# Nanobody variants against Thf1

The target was protein Thf1 from Gloeobacterales.

Target sequence: MTSKRTVSDSKRAFFAAYPRPVNSIYRRVIDELLVEVHLLITNQDFRHDPLFATGLLTAYQALMEGYTPVEQRDAILRALCTALELSYEQLHTDAAQWRAIAAELPAQEVLEVMAGKREAGDGRLKAMGDTLAGIANAERFKYSRLFSLGLANILEQAGRAAAMSEKDRLERLQQICTYLKLDYNRVKRDLDFFHSVLERIKRSKEVVDELSQTERRKREERAVSQPG

Starting nanobody, numbered sequentially along the chain: DVQLVESGGGLVQAGGSLRLSCAASGFTVISYDMYWGRQAPGKGREWVSGIMVSSAFPAYASSVKGRFTISRDNAKNTLYLQMNNLKPEDTALYYCARLVIEPSEGNYWGQGTQVTVSS

Predicted structure:
């Protein structure tokens, strides 16, 4: 018997926070994200960290890229955070700070810290290194696809500055997984699957847009041929 | 071509205020993640404040929270940083930046505008 919050409780809280229709293309995507995050954060081994935060925002930004009207992207995200009892501010602050560290600091230092091959001596990389060391040494760490998305995003930022090929980036990802005691094959599979989801959403949006344009042209053609 | 041009820096006494501007060209500021960074002489770069395309919510480094405000103006395609209650430790070259998640697009940084806070 549990008095803990259920998936149904989280869905009810979302509808209360966002009492508007969600665009049909995105309804299932938002529901699936809500369920995924609910199940993750209610696991007793789950702990918030900046890679989870970066991963959640990276996933949300990508999944909702085509959502219109644009202002509702933020409203839906706020409702998701309310429903899941997540700090909207903390998610954004963590992601922004970690992305900036990866993009601005010397790329090789960032990459070495991520792989556990450099101890940051001062405060520029120290917080990142301490967080990663904590994960690597955790007795129980709750892995998630969202964590892997955050990790991949930070690695991409640093790798861009280092002009890494895709092959080099994947080799570095494998080194990072070894350091963090993560299954590289699972991480790679989760990232590939997420990319396939994004491609399906993109194609669905394109089909709906093409159908809407075709129907508009047909109505306009009928209106011209039937002057009032 | 993507360009970021900062302005509004200068010399100000401690406790004073300045508003920095970052005029963008080659892209629309509301469509990208934007941030302000700073670099004091002989120090590493520090992220100051950012605003993400996914939300209108600004984020701040703890050292500036409550004193600085980031904002955007769509009509002028400009990012702003309002800096209040300035302290000598805020002295730095302030620059704006565009970050993207897509690997096919580039990250861009402006050259910066100098802020000097005297005691």
């Amino acid at each position: 018997m549990t008095s803990k919050r259920t998936v149904s409780d989280s869905k009810r809280a979302f509808f209360a926070a966002y009492p508007r229709p969600v665009n049909s293309i995105y309804r299932r995507v938002i529901d699936e994200l809500l369920v995924e995050v609910h199940l993750l954060i209610t696991n007793q081994d789950f702990r918030h960290d900046p890679l989870f935060a970066t991963g959640l925002l990276t996933a949300y930004q990508a999944l909702m890229e085509g959502y219109t009207p644009v202002e509702q992207r933020d409203a839906i995200l706020r409702a998701l955070c309310t429903a899941l009892e997540l700090s909207y501010e903390q998610l954004h602050t963590d992601a922004a700070q970690w992305r900036a560290i990866a993009a601005e600091l010397p790329a090789q230092e960032v990459l070495e810290v991520m792989a556990g091959k450099r101890e940051a001596g001062d405060g520029r990389l120290k917080a990142m290194g301490d967080t990663l060391a904590g994960i690597a040494n955790a007795e129980r760490f709750k892995y998630s696809r969202l964590f892997s998305l955050g990790l991949a995003n930070i690695l991409e930022q640093a790798g861009r500055a280092a002009a890494m090929s895709e092959k080099d980036r994947l080799e570095r990802l494998q080194q990072i997984c070894t350091y963090l005691k993560l299954d590289y094959n699972r991480v790679k599979r989760d990232l590939d699957f997420f990319h396939s989801v994004l491609e399906r959403i993109k194609r669905s949006k394109e089909v709906v847009d093409e159908l809407s344009q075709t129907e508009r042209r047909k109505r306009e053609e009928r209106a011209v041929s039937q002057p009032g | 071509d993507v360009q970021l041009v900062e302005s509004g820096g200068g010399l100000v006494q401690a406790g004073g205020s300045l508003r920095l501007s970052c005029a963008a060209s080659g892209f629309t500021v509301i469509s990208y993640d934007m941030y302000w960074g700073r670099q004091a002489p002989g120090k590493g770069r520090e992220w100051v404040s950012g605003i993400m395309v996914s939300s209108a919510f600004p984020a701040y480094a703890s050292s500036v929270k409550g004193r600085f405000t980031i904002s955007r103006d769509n009509a002028k395609n400009t990012l702003y940083l309002q800096m209040n209650n300035l302290k000598p430790e805020d002295t730095a070259l302030y620059y704006c930046a565009r970050l993207v998640i897509e690997p096919s697009e580039g990250n861009y940084w402006g050259q910066g505008t100098q802020v000097t806070v005297s005691s």

All structures and outcomes described here were computed, and none was confirmed by experiment.

## 1. A56T and V100S

With A56T in CDR2 and V100S in CDR3, the binder's predicted hold on the target tightened greatly. Binder A56 had only grazed target D74 and Y88, whereas T56 made side-chain and backbone hydrogen bonds to D74. Binder position 100 kept its backbone hydrogen bonds to target Q157 and R160, and binder D33 gained a hydrogen bond to target Q61. The threonine hydroxyl plausibly suited the aspartate, but neither replacement was tested alone. This candidate became the template, the design on which further replacements were made.

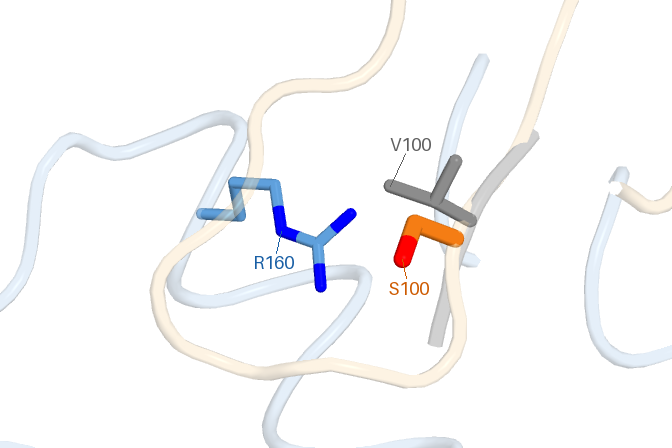
V100S near target R160, with the old side chain in gray, the new one in orange and the target in blue. The close-ups each come from a single predicted structure, whose polar contacts are dashed; the discussion ignores those that don't recur across predictions.

## 2. M52Y and T56K

The computed effect of M52Y and T56K on binding was severely detrimental. Binder M52 had rested against target L57, H92, A95, A96 and R99, and binder T56 had bonded to target D74. The candidate could not be placed reliably, so crowding by tyrosine and loss of the threonine hydroxyl remained only possible causes. The template was kept.

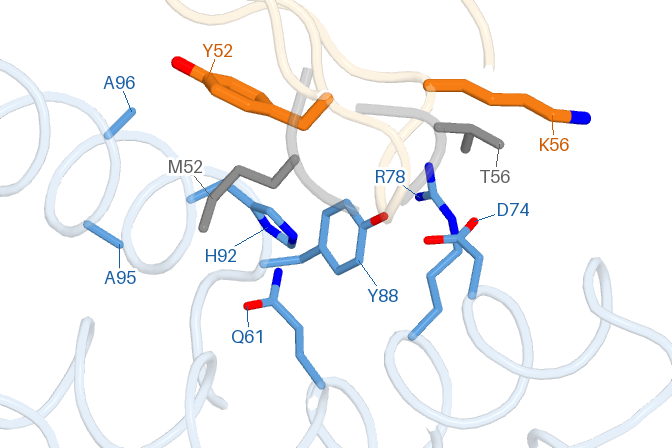
M52Y and T56K with target Q61, D74, R78, Y88, H92, A95 and A96.

## 3. Y35I

With Y35I in place in CDR1, predicted binding was much weaker than for the template. The tyrosine had lain against target E104 and hydrogen-bonded to it. Isoleucine, shorter and without a hydroxyl, scarcely reached that glutamate, which probably explained the decline. The replacement was dropped.

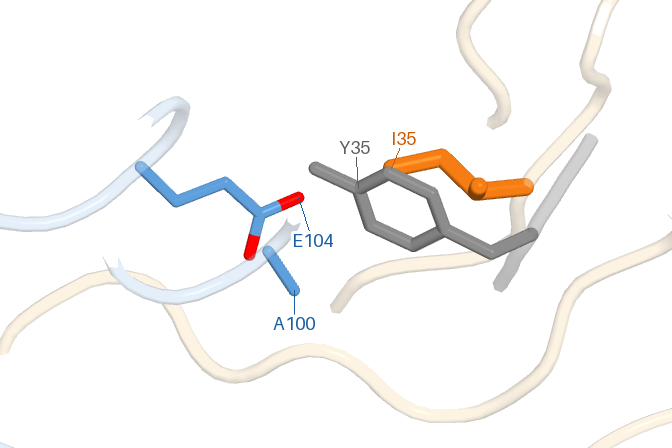
Y35I beside target A100 and E104.

## 4. Y35R

Given Y35R, binding was expected to diminish, and the template stood. Arginine exchanged the tyrosine's hydrogen bond for a salt bridge with target E104 and touched target A100. However, binder Y95 lost its hydrogen bond to target E104, binder K65 its salt bridge with target E89, and binder L99 its contact with target R99. A long polar side chain apparently served better than isoleucine, but complementary charge did not make up for the tyrosine.

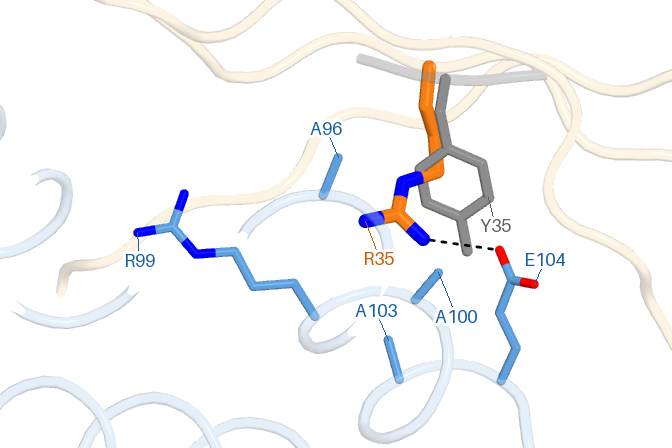
Y35R among target A96, R99, A100, A103 and E104.

## 5. S54N and S100W

S54N in CDR2 with S100W in CDR3 was likely a major setback, and neither was retained. Binder N54 met target R73 more closely than serine had. Binder W100 lay against target E156 and Q157 and hydrogen-bonded to the latter, but the earlier backbone bonds at this position disappeared, as did that between binder E102 and target R160. The bulky ring may have displaced the loop, although its effect could not be separated from that of S54N.

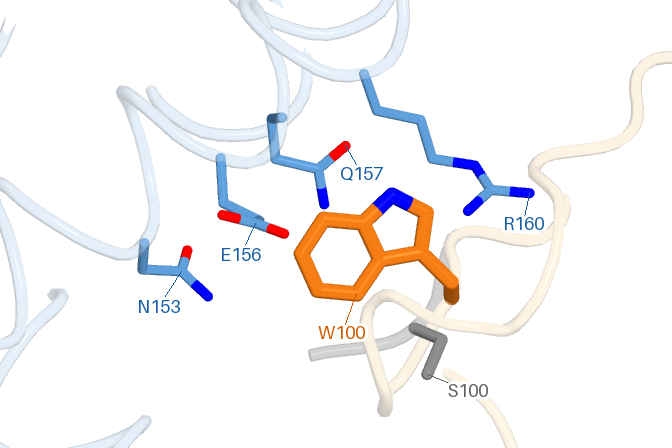
S100W with target N153, E156, Q157 and R160.

## 6. I101E

With I101E in CDR3, the modelled hold on the target loosened. Isoleucine had packed against target Q61 and A62. Glutamate instead formed a salt bridge with target R99 and a hydrogen bond to target N153, while binder D33 lost its bond to target Q61. The new polar contacts perhaps failed to repay the lost packing and the cost of stripping water from a charge. I101 stayed in the template.

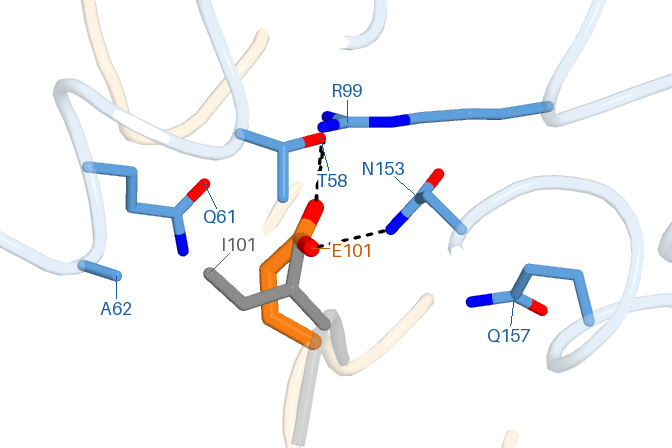
I101E with target T58, Q61, A62, R99, N153 and Q157.

## 7. S55G

The predicted effect of S55G in CDR2 was detrimental, so serine was kept. It had hydrogen-bonded to target Y88 and H92, which glycine merely brushed. Binder S54 picked up a bond to target H92, but this seemingly did not offset the missing side chain or glycine's added flexibility.

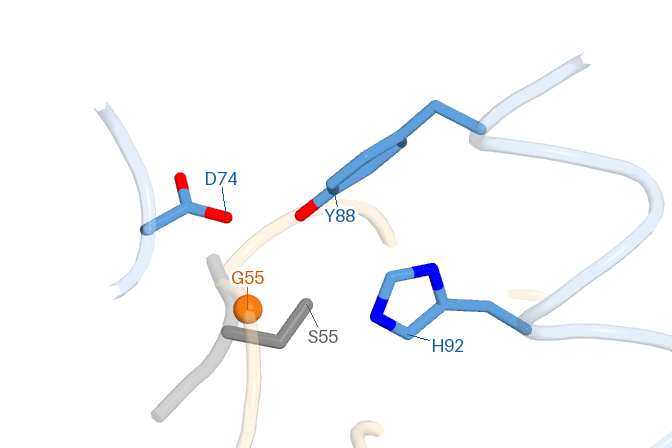
S55G near target D74, Y88 and H92.

## 8. D33R

With D33R in place in CDR1, computed binding was far weaker than for the template, which was retained. The aspartate had formed a salt bridge with target R99 and a hydrogen bond to target Q61. No dependable arrangement emerged for the candidate, but a larger, positive side chain would be expected to repel the target arginine.

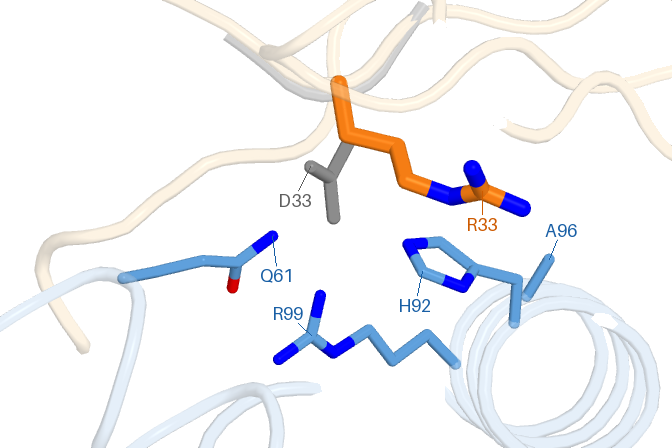
D33R laid onto the template's pose, with target Q61, H92, A96 and R99.

## 9. N107Y

Given N107Y in CDR3, expected binding was sharply diminished, and the candidate was set aside. The asparagine had hydrogen-bonded to target Q157 and R160 while resting against the latter. The new complex was too uncertain to interpret, though an aromatic ring may have been unable to fit where the compact amide had.

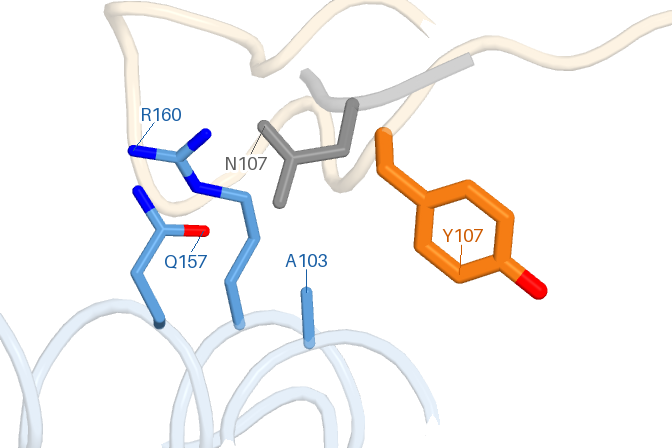
N107Y superimposed on the template's pose, with target A103, Q157 and R160.

## 10. S100Y

S100Y was likely a large setback and was not adopted. Binder S100 had made backbone hydrogen bonds to target Q157 and R160, whereas the tyrosine candidate had no trustworthy placement. Together with the tryptophan candidate, this suggested that the loop tolerated large rings poorly here.

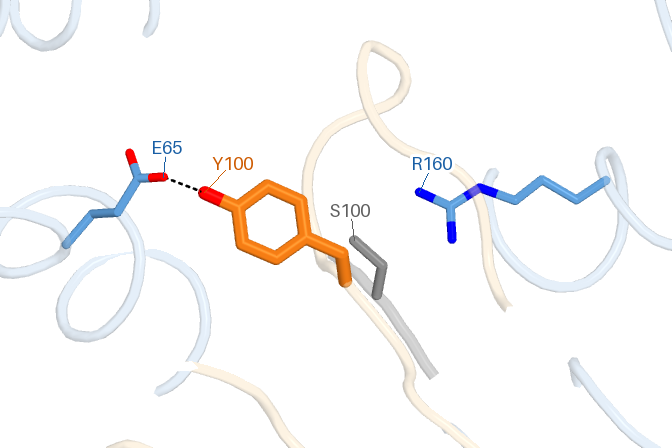
S100Y near target E65 and R160.

## 11. V53A

With V53A in CDR2, the binder's predicted hold tightened, and this candidate became the template. Valine had pressed against target Q61, which alanine hardly reached. Binder I30 gained contact with target V70, while binder K65 and P103 lost theirs with target E89 and E156, respectively. These contacts did not clearly explain the gain.

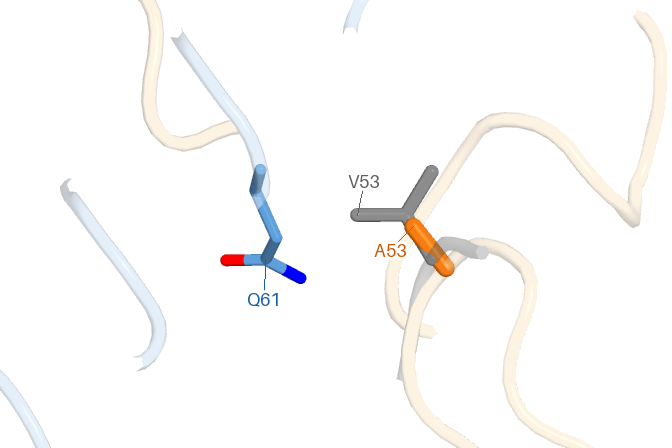
V53A beside target Q61.

## 12. M52L

The modelled effect of M52L on binding was favorable, and it was carried into the template. Leucine kept methionine's contacts with target H92 and A96 but gave up those with target L57, A95 and R99, while binder A59 settled against target T93. The shorter, less flexible hydrophobic side chain may have fitted this helical surface more easily.

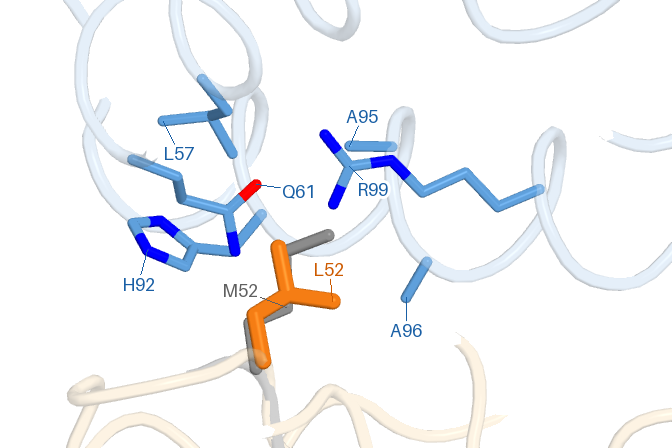
M52L among target L57, Q61, H92, A95, A96 and R99.

## 13. E105Q

With E105Q in place in CDR3, predicted binding was about the same as for the template, which remained unchanged. Glutamate and glutamine both made a backbone hydrogen bond to target R160, so the side-chain charge appeared to matter little.

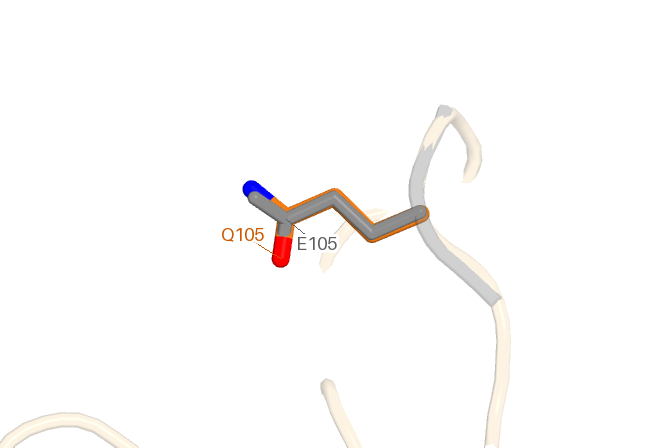
E105Q, with no target residue close enough to be drawn.

## 14. L52S

Given L52S, binding was expected to diminish, and leucine was kept. Serine hydrogen-bonded to target H92 but lost leucine's packing against target H92 and A96. A small polar group was apparently a poor substitute for nonpolar contact on this patch.

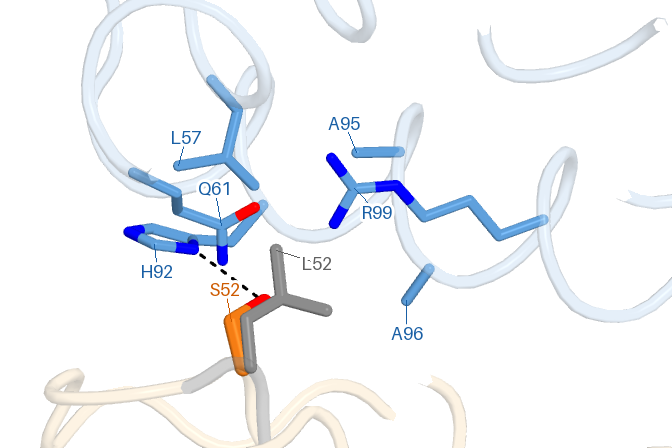
L52S among target L57, Q61, H92, A95, A96 and R99.

## The best design and what the predictions favored

Candidate 12, carrying M52L, V53A, A56T and V100S, was the best overall. It had a confidently modelled interface and was predicted to bind far better than the starting nanobody.

Final sequence: DVQLVESGGGLVQAGGSLRLSCAASGFTVISYDMYWGRQAPGKGREWVSGILASSTFPAYASSVKGRFTISRDNAKNTLYLQMNNLKPEDTALYYCARLSIEPSEGNYWGQGTQVTVSS

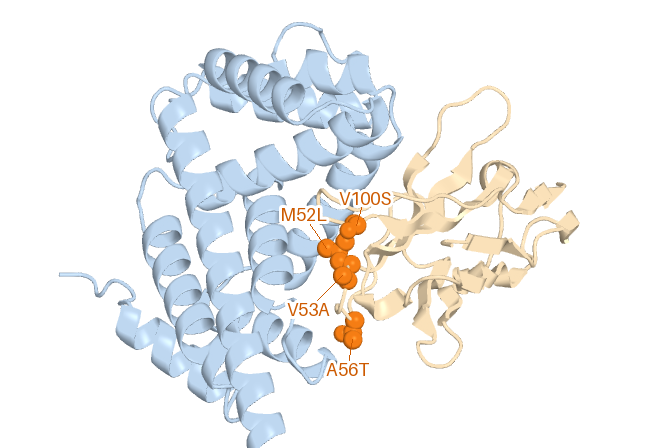
The final complex, with the target in pale blue, the binder in pale orange and the side chains that differ from the start as orange spheres.

In the binder's CDR1, the predictions favored an acidic D33 opposite target R99 and Q61, and an aromatic hydrogen-bond donor, Y35, against target E104. Binder framework residues R45, W47, Y95 and W109 also covered the target surface from A96 to E104, although they were never varied.

In CDR2, they favored a medium-sized hydrophobic residue at 52, alanine over valine at 53, and a serine at 55 to bond with target Y88. Binder T56 engaged target D74 and R78, though its benefit was seen only together with V100S.

In CDR3, they favored a small residue at 100 and a compact amide at 107, preserving the hydrogen bonds to target Q157 and R160, with a nonpolar side chain at 101 against target Q61 and A62.

The predictions argued against aromatic rings at binder positions 100 and 107, arginine at 33 or 35, isoleucine at 35, glutamate at 101, glycine at 55 and serine at 52. A new salt bridge or hydrogen bond was generally not favored when it came at the expense of established contacts.